# Fitting a helical minibinder to a cyclophilin-like domain

How does a helix grip a surface that mixes aromatic rings with acids, amides and hydroxyls? Rings offer room for nonpolar packing, but covering the polar groups between them strips away water, a cost the binder must repay. This is the problem posed by a site, formed mostly of strands, on a cyclophilin-like domain-containing protein from Methanobrevibacter. All structures and outcomes here are computed predictions, and none comes from an assay.

The target sequence is: MKVNDDVFDVELENNSATQELLKALEKSNVTVNATDYGNFEKVGDLGFSLPTNDENFNTSPGDIVLYQGNQISLFYDSHSWSYTKIGKIQNADSNQLKDILGTGDVVLELSLK

The starting binder, with 75 residues and three helices, is: MSEEVRELIEGAEAAIQEAQERGKTSPIAAAEAELLLSAYDEVREAVLKGELTEEQTKEGYRAIIEAYEYFKPNN

Folding the sequences together gives this model.
Amino acid sequence: MKVNDDVFDVELENNSATQELLKALEKSNVTVNATDYGNFEKVGDLGFSLPTNDENFNTSPGDIVLYQGNQISLFYDSHSWSYTKIGKIQNADSNQLKDILGTGDVVLELSLK
Amino acid sequence: MSEEVRELIEGAEAAIQEAQERGKTSPIAAAEAELLLSAYDEVREAVLKGELTEEQTKEGYRAIIEAYEYFKPNN
């Protein structure tokens, strides 16, 4: 995953949503224009729908989730709500994510690389 | 987005989660939970589209919290 100009490795969850996401990424990269929501996540439209396996869980910084099948969120703080887990950024901590994400909009780019 | 808005988001979400829990044993509470969730998603979408001022955002989530307090049965 690329956040603006910074590249991160993502450990994907193994579920129906991530399997369909991988098929989409084999065709092209996925770009998400994400906006800040609640000072705990950056969220944007995926541009297409994925299957959902929603569960209540408490997020941690670096978690990437699917909301309502059509929205991707990257968390930089804890939040409890119903999501389908997509994956987790592997090479950044909470402070690094807050610095990189900032307070404004960000562009998320998903790729297989 | 301010800490006040974040607190209201979390308050509205907590109210919905409580309503959903009550809905496991009460069809009326389940219907109320669905109404609150629908209202929550409408406010959220408007916020993400930039359609609301901060005060309108606060009012939207506060209304959800107040509606849940009003929906609670007197048991």

Each mutant is compared with the parent sequence, the best design up to that point. Substitutions are always in the binder, and target residues are identified as such.

## 1. M1S/D41N/L48F/K49R

Met1 touches target Tyr37, Gly38 and Asn39, while Asp41 hydrogen-bonds to target Tyr67 and Gln68. Leu48 rests on target Tyr37 and Val43, and Lys49 has no steady partner. What follows from M1S/D41N/L48F/K49R?

Predicted binding is improved, and this mutant becomes the parent sequence. Ser1 lets go, but Asn41 keeps the hydrogen bonds. Phe48 spreads over target Val43, Gly44, Asp45 and Gln71, with a backbone hydrogen bond to target Thr35. Arg49 forms a salt bridge with target Asp45, and the unchanged Arg44 gains links to target Glu41 and Ser73. Broader packing and added positive charge probably suit this acidic patch, though the credit cannot be divided.

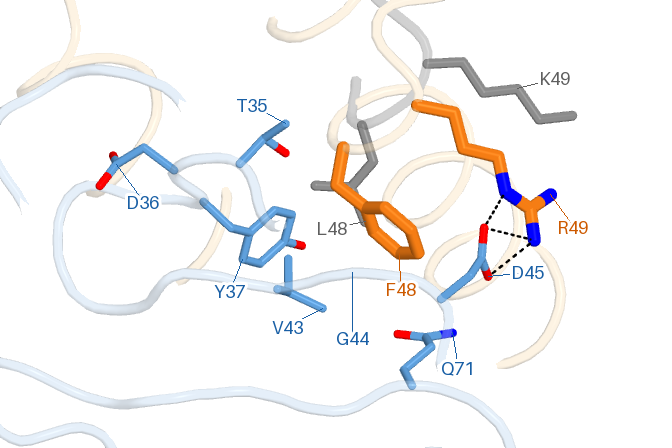
L48F/K49R near target Thr35, Val43, Asp45 and Gln71, with old side chains in gray, new ones in orange and target residues in blue. Throughout, dashed lines are the polar contacts of just the one model drawn; the text follows the consensus of the predictions, so the two can differ.

## 2. R6H/Q17E/Y40F/R44Q

Arg6 pairs with target Asp77, and Gln17 lies on target Trp81. Tyr40 hydrogen-bonds to target Tyr37, while Arg44 reaches target Tyr37, Glu41, Tyr67, Gln71 and Ser73. How does R6H/Q17E/Y40F/R44Q fare?

It comes out far behind in the prediction, with no reliable bound arrangement. Losing the Tyr40 hydroxyl and the Arg44 charge may dismantle the central polar network.

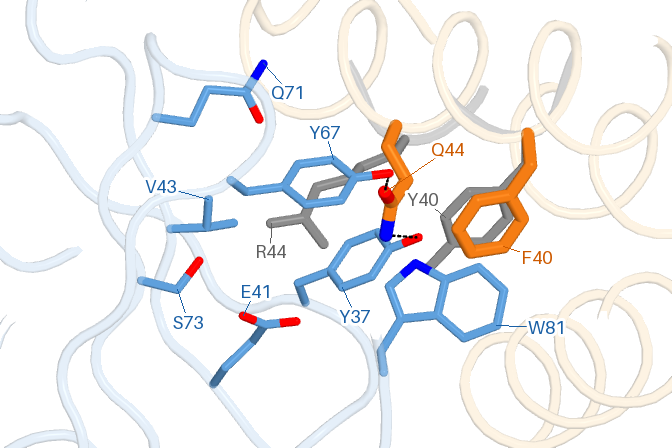
Y40F/R44Q among target Tyr37, Glu41, Tyr67 and Trp81.

## 3. E13L/Y40R

Glu13 hydrogen-bonds to target His79, and both it and Tyr40 lean on target Trp81. What does E13L/Y40R do?

Predicted affinity decreases sharply, and the binder's placement becomes uncertain. Leucine's side chain cannot hydrogen-bond, and arginine may be a poor replacement for a ring among aromatic neighbors. Either could be responsible.

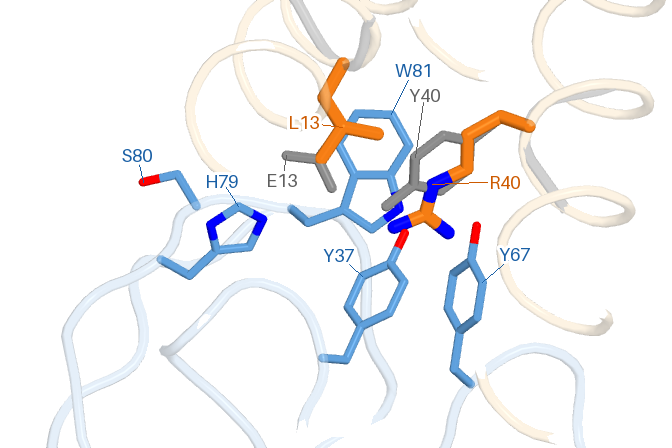
E13L/Y40R overlaid on the parent's pose, near target Tyr37, His79 and Trp81.

## 4. E13M/I16L/R44N/V47R

Glu13 and Ile16 contact target Trp81, while Arg44 and Val47 lie against target Tyr37. Where does E13M/I16L/R44N/V47R leave the design?

Predicted binding is much weaker, and no dependable complex emerges. Both aromatic patches are disturbed at once, and asparagine is probably too short to replace the reach of Arg44.

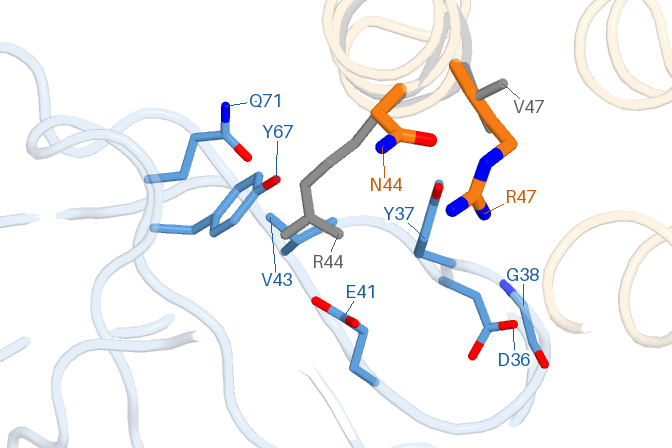
R44N/V47R superimposed on the parent's pose, beside target Tyr37, Glu41 and Tyr67.

## 5. Q17R

Gln17 rests against target Trp81. Does the longer, charged side chain of Q17R make a difference?

Predicted binding is essentially unchanged, so the parent sequence stays. Arg17 keeps the ring contact and adds a hydrogen bond to target Asn56. That bond may do little more than replace one with water.

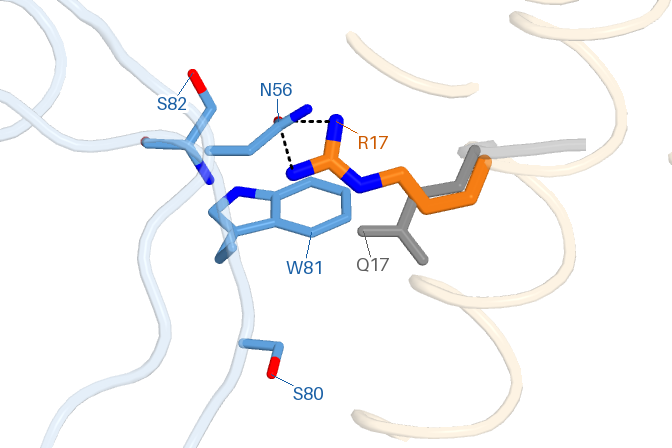
Q17R with target Asn56, Ser80, Trp81 and Ser82.

## 6. R6K/P73K

Arg6 lies on target Gly38 and Phe40, hydrogen-bonds to the backbone of target Asn39 and Ser78, and pairs with target Asp77. Pro73, in the third helix, has no steady target contact. What is the effect of R6K/P73K?

Predicted affinity increases, and both substitutions are carried forward. Lys6 retains only the packing, and Lys73 finds no partner, so the contacts do not explain the gain. Removing a proline might steady the helix, but neither substitution is tested alone.

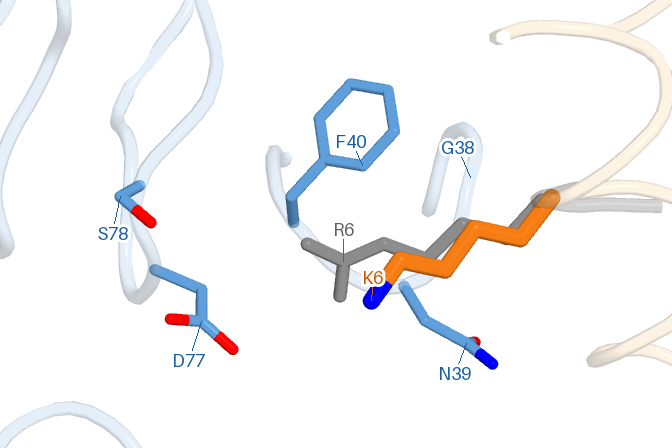
R6K beside target Gly38, Asn39, Phe40 and Asp77.

## 7. F48K

Phe48 covers target Val43, Gly44, Asp45 and Gln71. With an acid in that patch, how does F48K compare?

The mutant comes out behind in the prediction. Lys48 forms a salt bridge with target Asp45 and a hydrogen bond to target Gln71, but covers less surface and loses the backbone bond to target Thr35. Asn41 and Arg44 also lose hydrogen bonds, and the binder's Glu45 sits near the like-charged target Asp45. A broad ring appears to serve better here than an extra charge pair.

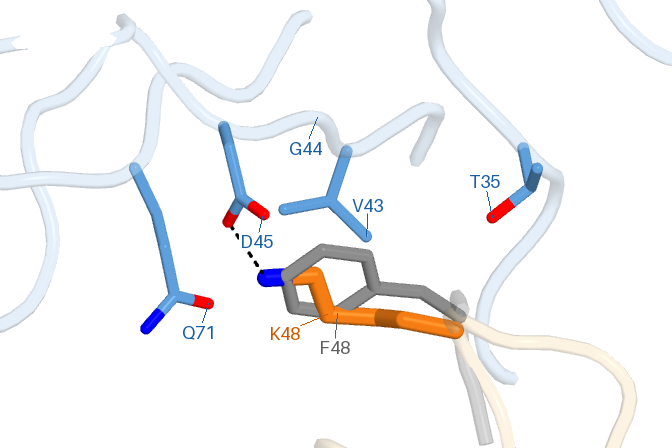
F48K against target Val43, Gly44, Asp45 and Gln71.

## 8. Y61F

Tyr61, on the third helix, both packs against and hydrogen-bonds to target Tyr37. What happens when Y61F removes its hydroxyl?

Predicted binding is stronger, and the mutant takes over as the parent sequence. Phe61 keeps the packing without the hydrogen bond. This single substitution suggests that the hydroxyl costs more to bury than its bond returns.

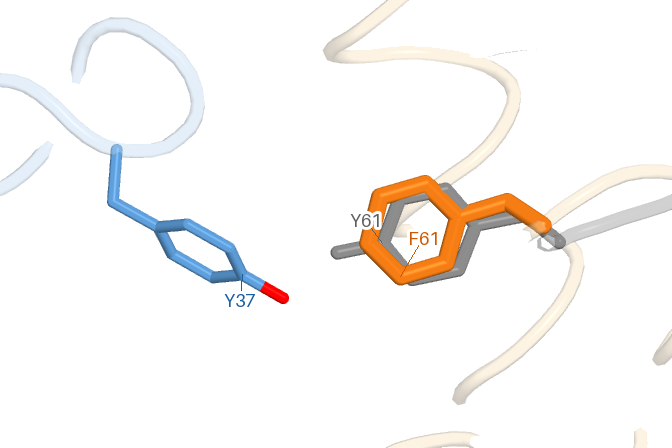
Y61F next to target Tyr37.

## 9. K6R/R44V/R49S

Lys6 lies on target Gly38 and Phe40, while Arg44 and Arg49 pair with target Glu41 and Asp45, respectively. How does K6R/R44V/R49S turn out?

Predicted binding is greatly reduced. Arg6 regains its salt bridge to target Asp77, but Val44 touches only target Tyr67 and Ser49 disengages. Tyr40 and Asn41 also lose their hydrogen bonds to target Tyr37 and Tyr67, which hints that Arg44 helps position its neighbors.

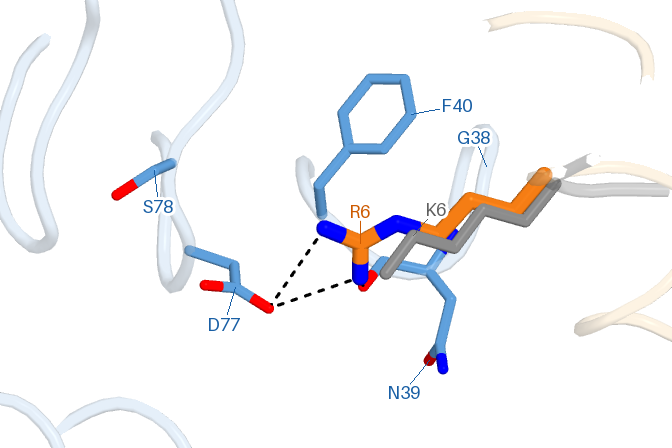
K6R near target Gly38, Asn39, Phe40 and Asp77.

## 10. Q17R/E32I/E45Q

Gln17 lies on target Trp81, Glu32 has no steady partner, and Glu45 only grazes target Gln71. What comes of Q17R/E32I/E45Q?

This mutant comes out ahead in the prediction and becomes the parent sequence. Arg17 stays on target Trp81 and bonds to the backbone of target Ser80, while Ile32 and Gln45 add no steady contacts. Since Q17R alone is neutral in an earlier parent, the gain may involve shedding negative charge opposite an acidic surface, but the contacts leave this open.

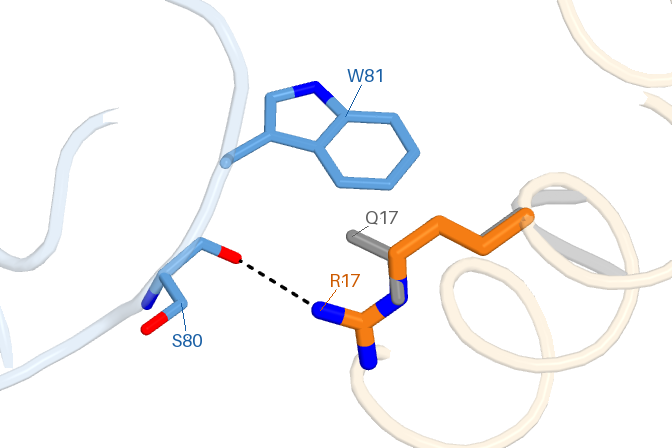
Q17R alongside target Ser80 and Trp81.

## 11. E10K/E13K/F48S/F61L

Glu10 brushes target His79, and Glu13 hydrogen-bonds to it. Phe48 covers the patch around target Val43, and Phe61 meets target Tyr37. What does E10K/E13K/F48S/F61L bring?

Predicted affinity decreases steeply, and the binder has no well-defined position. Removing both rings while reversing the charges near target His79 probably outweighs any benefit from a more positive binder.

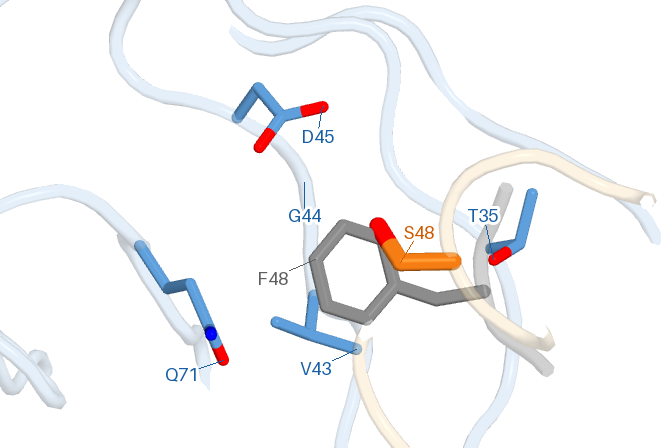
F48S laid onto the parent's pose, near target Val43, Gly44, Asp45 and Gln71.

## 12. F61W

Phe61 packs against target Tyr37. How does the larger ring system of F61W compare?

Predicted binding is weaker. Trp61 reaches the same tyrosine and nothing new, while Lys6 loses contact with target Gly38. The added bulk may nudge the binder out of place. Like tyrosine, tryptophan also brings a polar group that this spot may not reward.

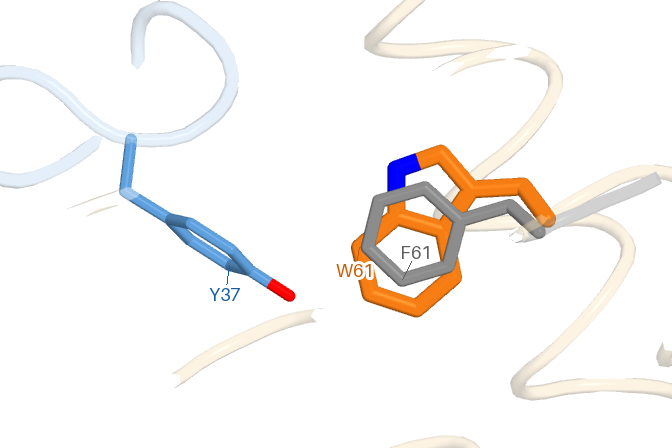
F61W facing target Tyr37.

## 13. K6N/R44G/V47M

Lys6 covers target Gly38 and Phe40, while Arg44 and Val47 share target Tyr37. What is the result of K6N/R44G/V47M?

The mutant falls far behind in the prediction, without a trustworthy pose. Glycine removes all the side-chain contacts of Arg44 and tends to loosen helices, making it a plausible cause, though the other substitutions may contribute.

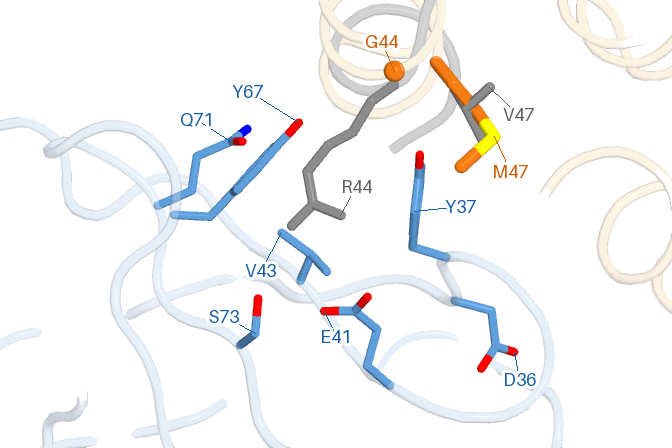
R44G/V47M amid target Tyr37, Glu41, Tyr67 and Gln71.

## 14. E3F/L37F

Glu3 skims target Asn39, and Leu37 lightly touches target Tyr67 and Trp81. What do the added rings of E3F/L37F do?

Predicted affinity stays about level, and the parent sequence is retained. Phe3 remains marginal. Phe37 settles on target Trp81, but Asn41 loses its hydrogen bond to target Gln68, so gain and loss may cancel.

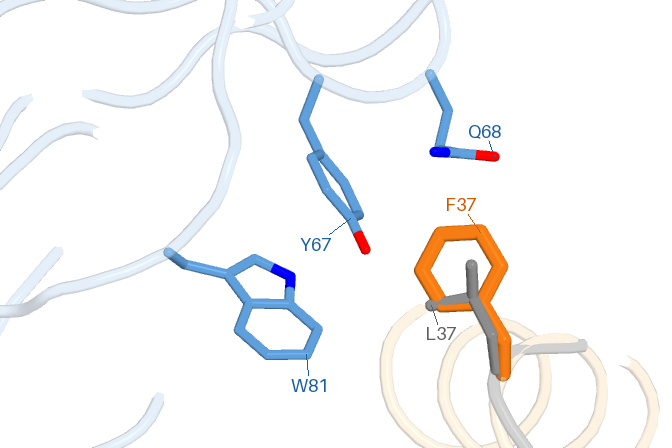
L37F near target Tyr67, Gln68 and Trp81.

## 15. R44W/F61L

Arg44 lies across target Tyr37 and Tyr67 while bonding to the polar groups beside them, and Phe61 also contacts target Tyr37. How does R44W/F61L perform?

Predicted binding is far weaker, with no convincing bound structure. Tryptophan offers a flat face but no charge for target Glu41, and leucine gives up a ring contact. Both losses could matter.

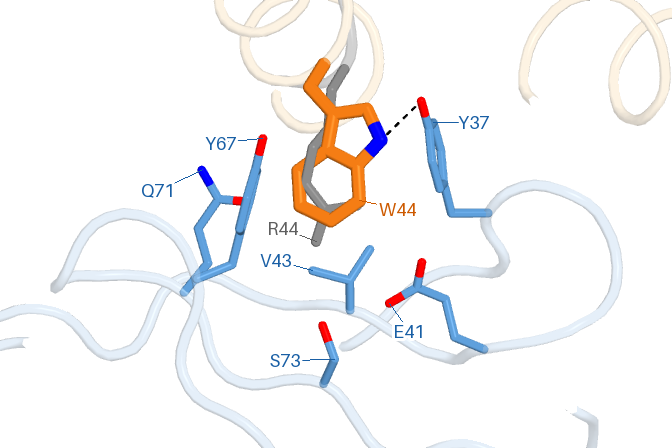
R44W among target Tyr37, Glu41, Tyr67 and Ser73.

## 16. R17Y/N41V

Arg17 engages target Ser80 and Trp81, and Asn41 hydrogen-bonds to target Tyr67 and Gln68. Which way does R17Y/N41V go?

Predicted binding is markedly reduced. Tyr17 packs on target Ser80 and Trp81 and bonds to the latter's backbone, but Val41 hardly reaches its neighbors. Arg44 also loses its bonds to target Gln71 and Ser73. A weakened polar network around position 41 is the likelier cause, though it is not isolated.

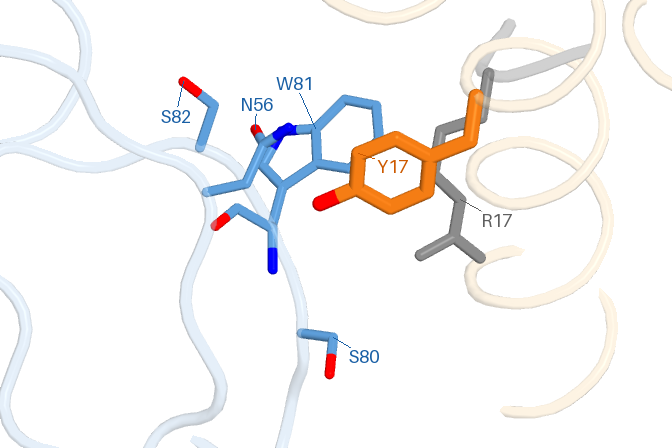
R17Y with target Asn56, Ser80, Trp81 and Ser82.

## 17. E13Q/Y40Q/R44I

Glu13, Tyr40 and Arg44 hydrogen-bond to target His79, Tyr37 and Gln71, respectively, and each also lies against a target ring. What happens with E13Q/Y40Q/R44I?

Predicted affinity decreases by a wide margin, and the binding mode is unresolved. Glutamines can still hydrogen-bond, but apparently cannot make up for the combined loss of an acid, a ring and the arginine.

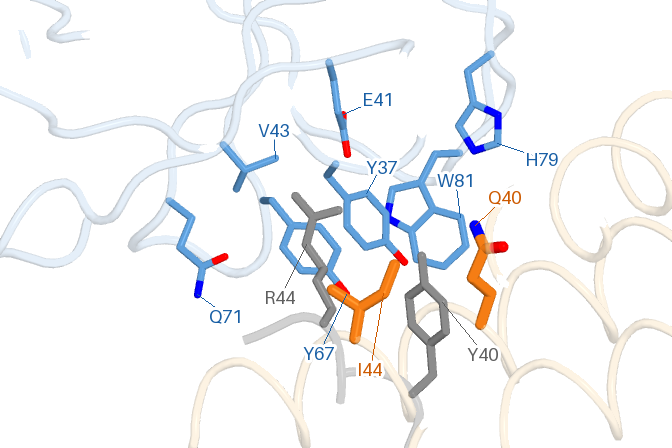
Y40Q/R44I near target Tyr37, Glu41, Tyr67 and Trp81.

## What this target wants from a binder

The best design overall is mutant 10, which carries M1S/R6K/Q17R/E32I/D41N/E45Q/L48F/K49R/Y61F/P73K. It comes out far ahead of the starting binder in the prediction, with a confidently modelled interface.

Its sequence is: SSEEVKELIEGAEAAIREAQERGKTSPIAAAIAELLLSAYNEVRQAVFRGELTEEQTKEGFRAIIEAYEYFKKNN

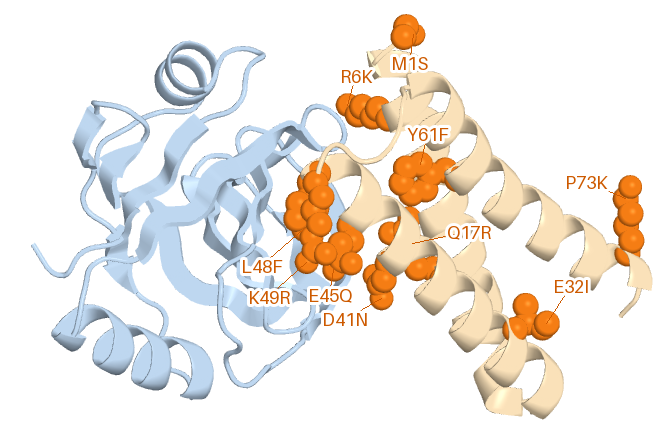
The final complex, with the target in pale blue, the binder in pale orange and side chains that differ from the start as orange spheres.

The predictions favor a binder that encloses two target rings. Ile9, Tyr40, Arg44, Val47 and Phe61 gather around target Tyr37, while Glu13, Ile16, Arg17 and Tyr40 cover target Trp81. Single substitutions give the clearest preferences: phenylalanine over tyrosine or tryptophan at binder position 61, and phenylalanine over lysine at 48.

Around these rings, the predictions favor polar side chains with matching partners. Arg44 combines packing with bonds to target Glu41, Gln71 and Ser73. Asn41 serves target Tyr67 and Gln68, Glu13 meets target His79, and Arg49 pairs with target Asp45. Every mutant that replaces Glu13, Tyr40, Asn41 or Arg44 falls far behind in the prediction, although each also carries other substitutions. Positions 3, 17 and 37 appear more tolerant.

The predictions argue against trading this central polar network for nonpolar side chains, and against assuming that another hydrogen bond or salt bridge will help. They favor snug aromatic packing, with positive charge placed where it reaches the target's acids without giving up that fit.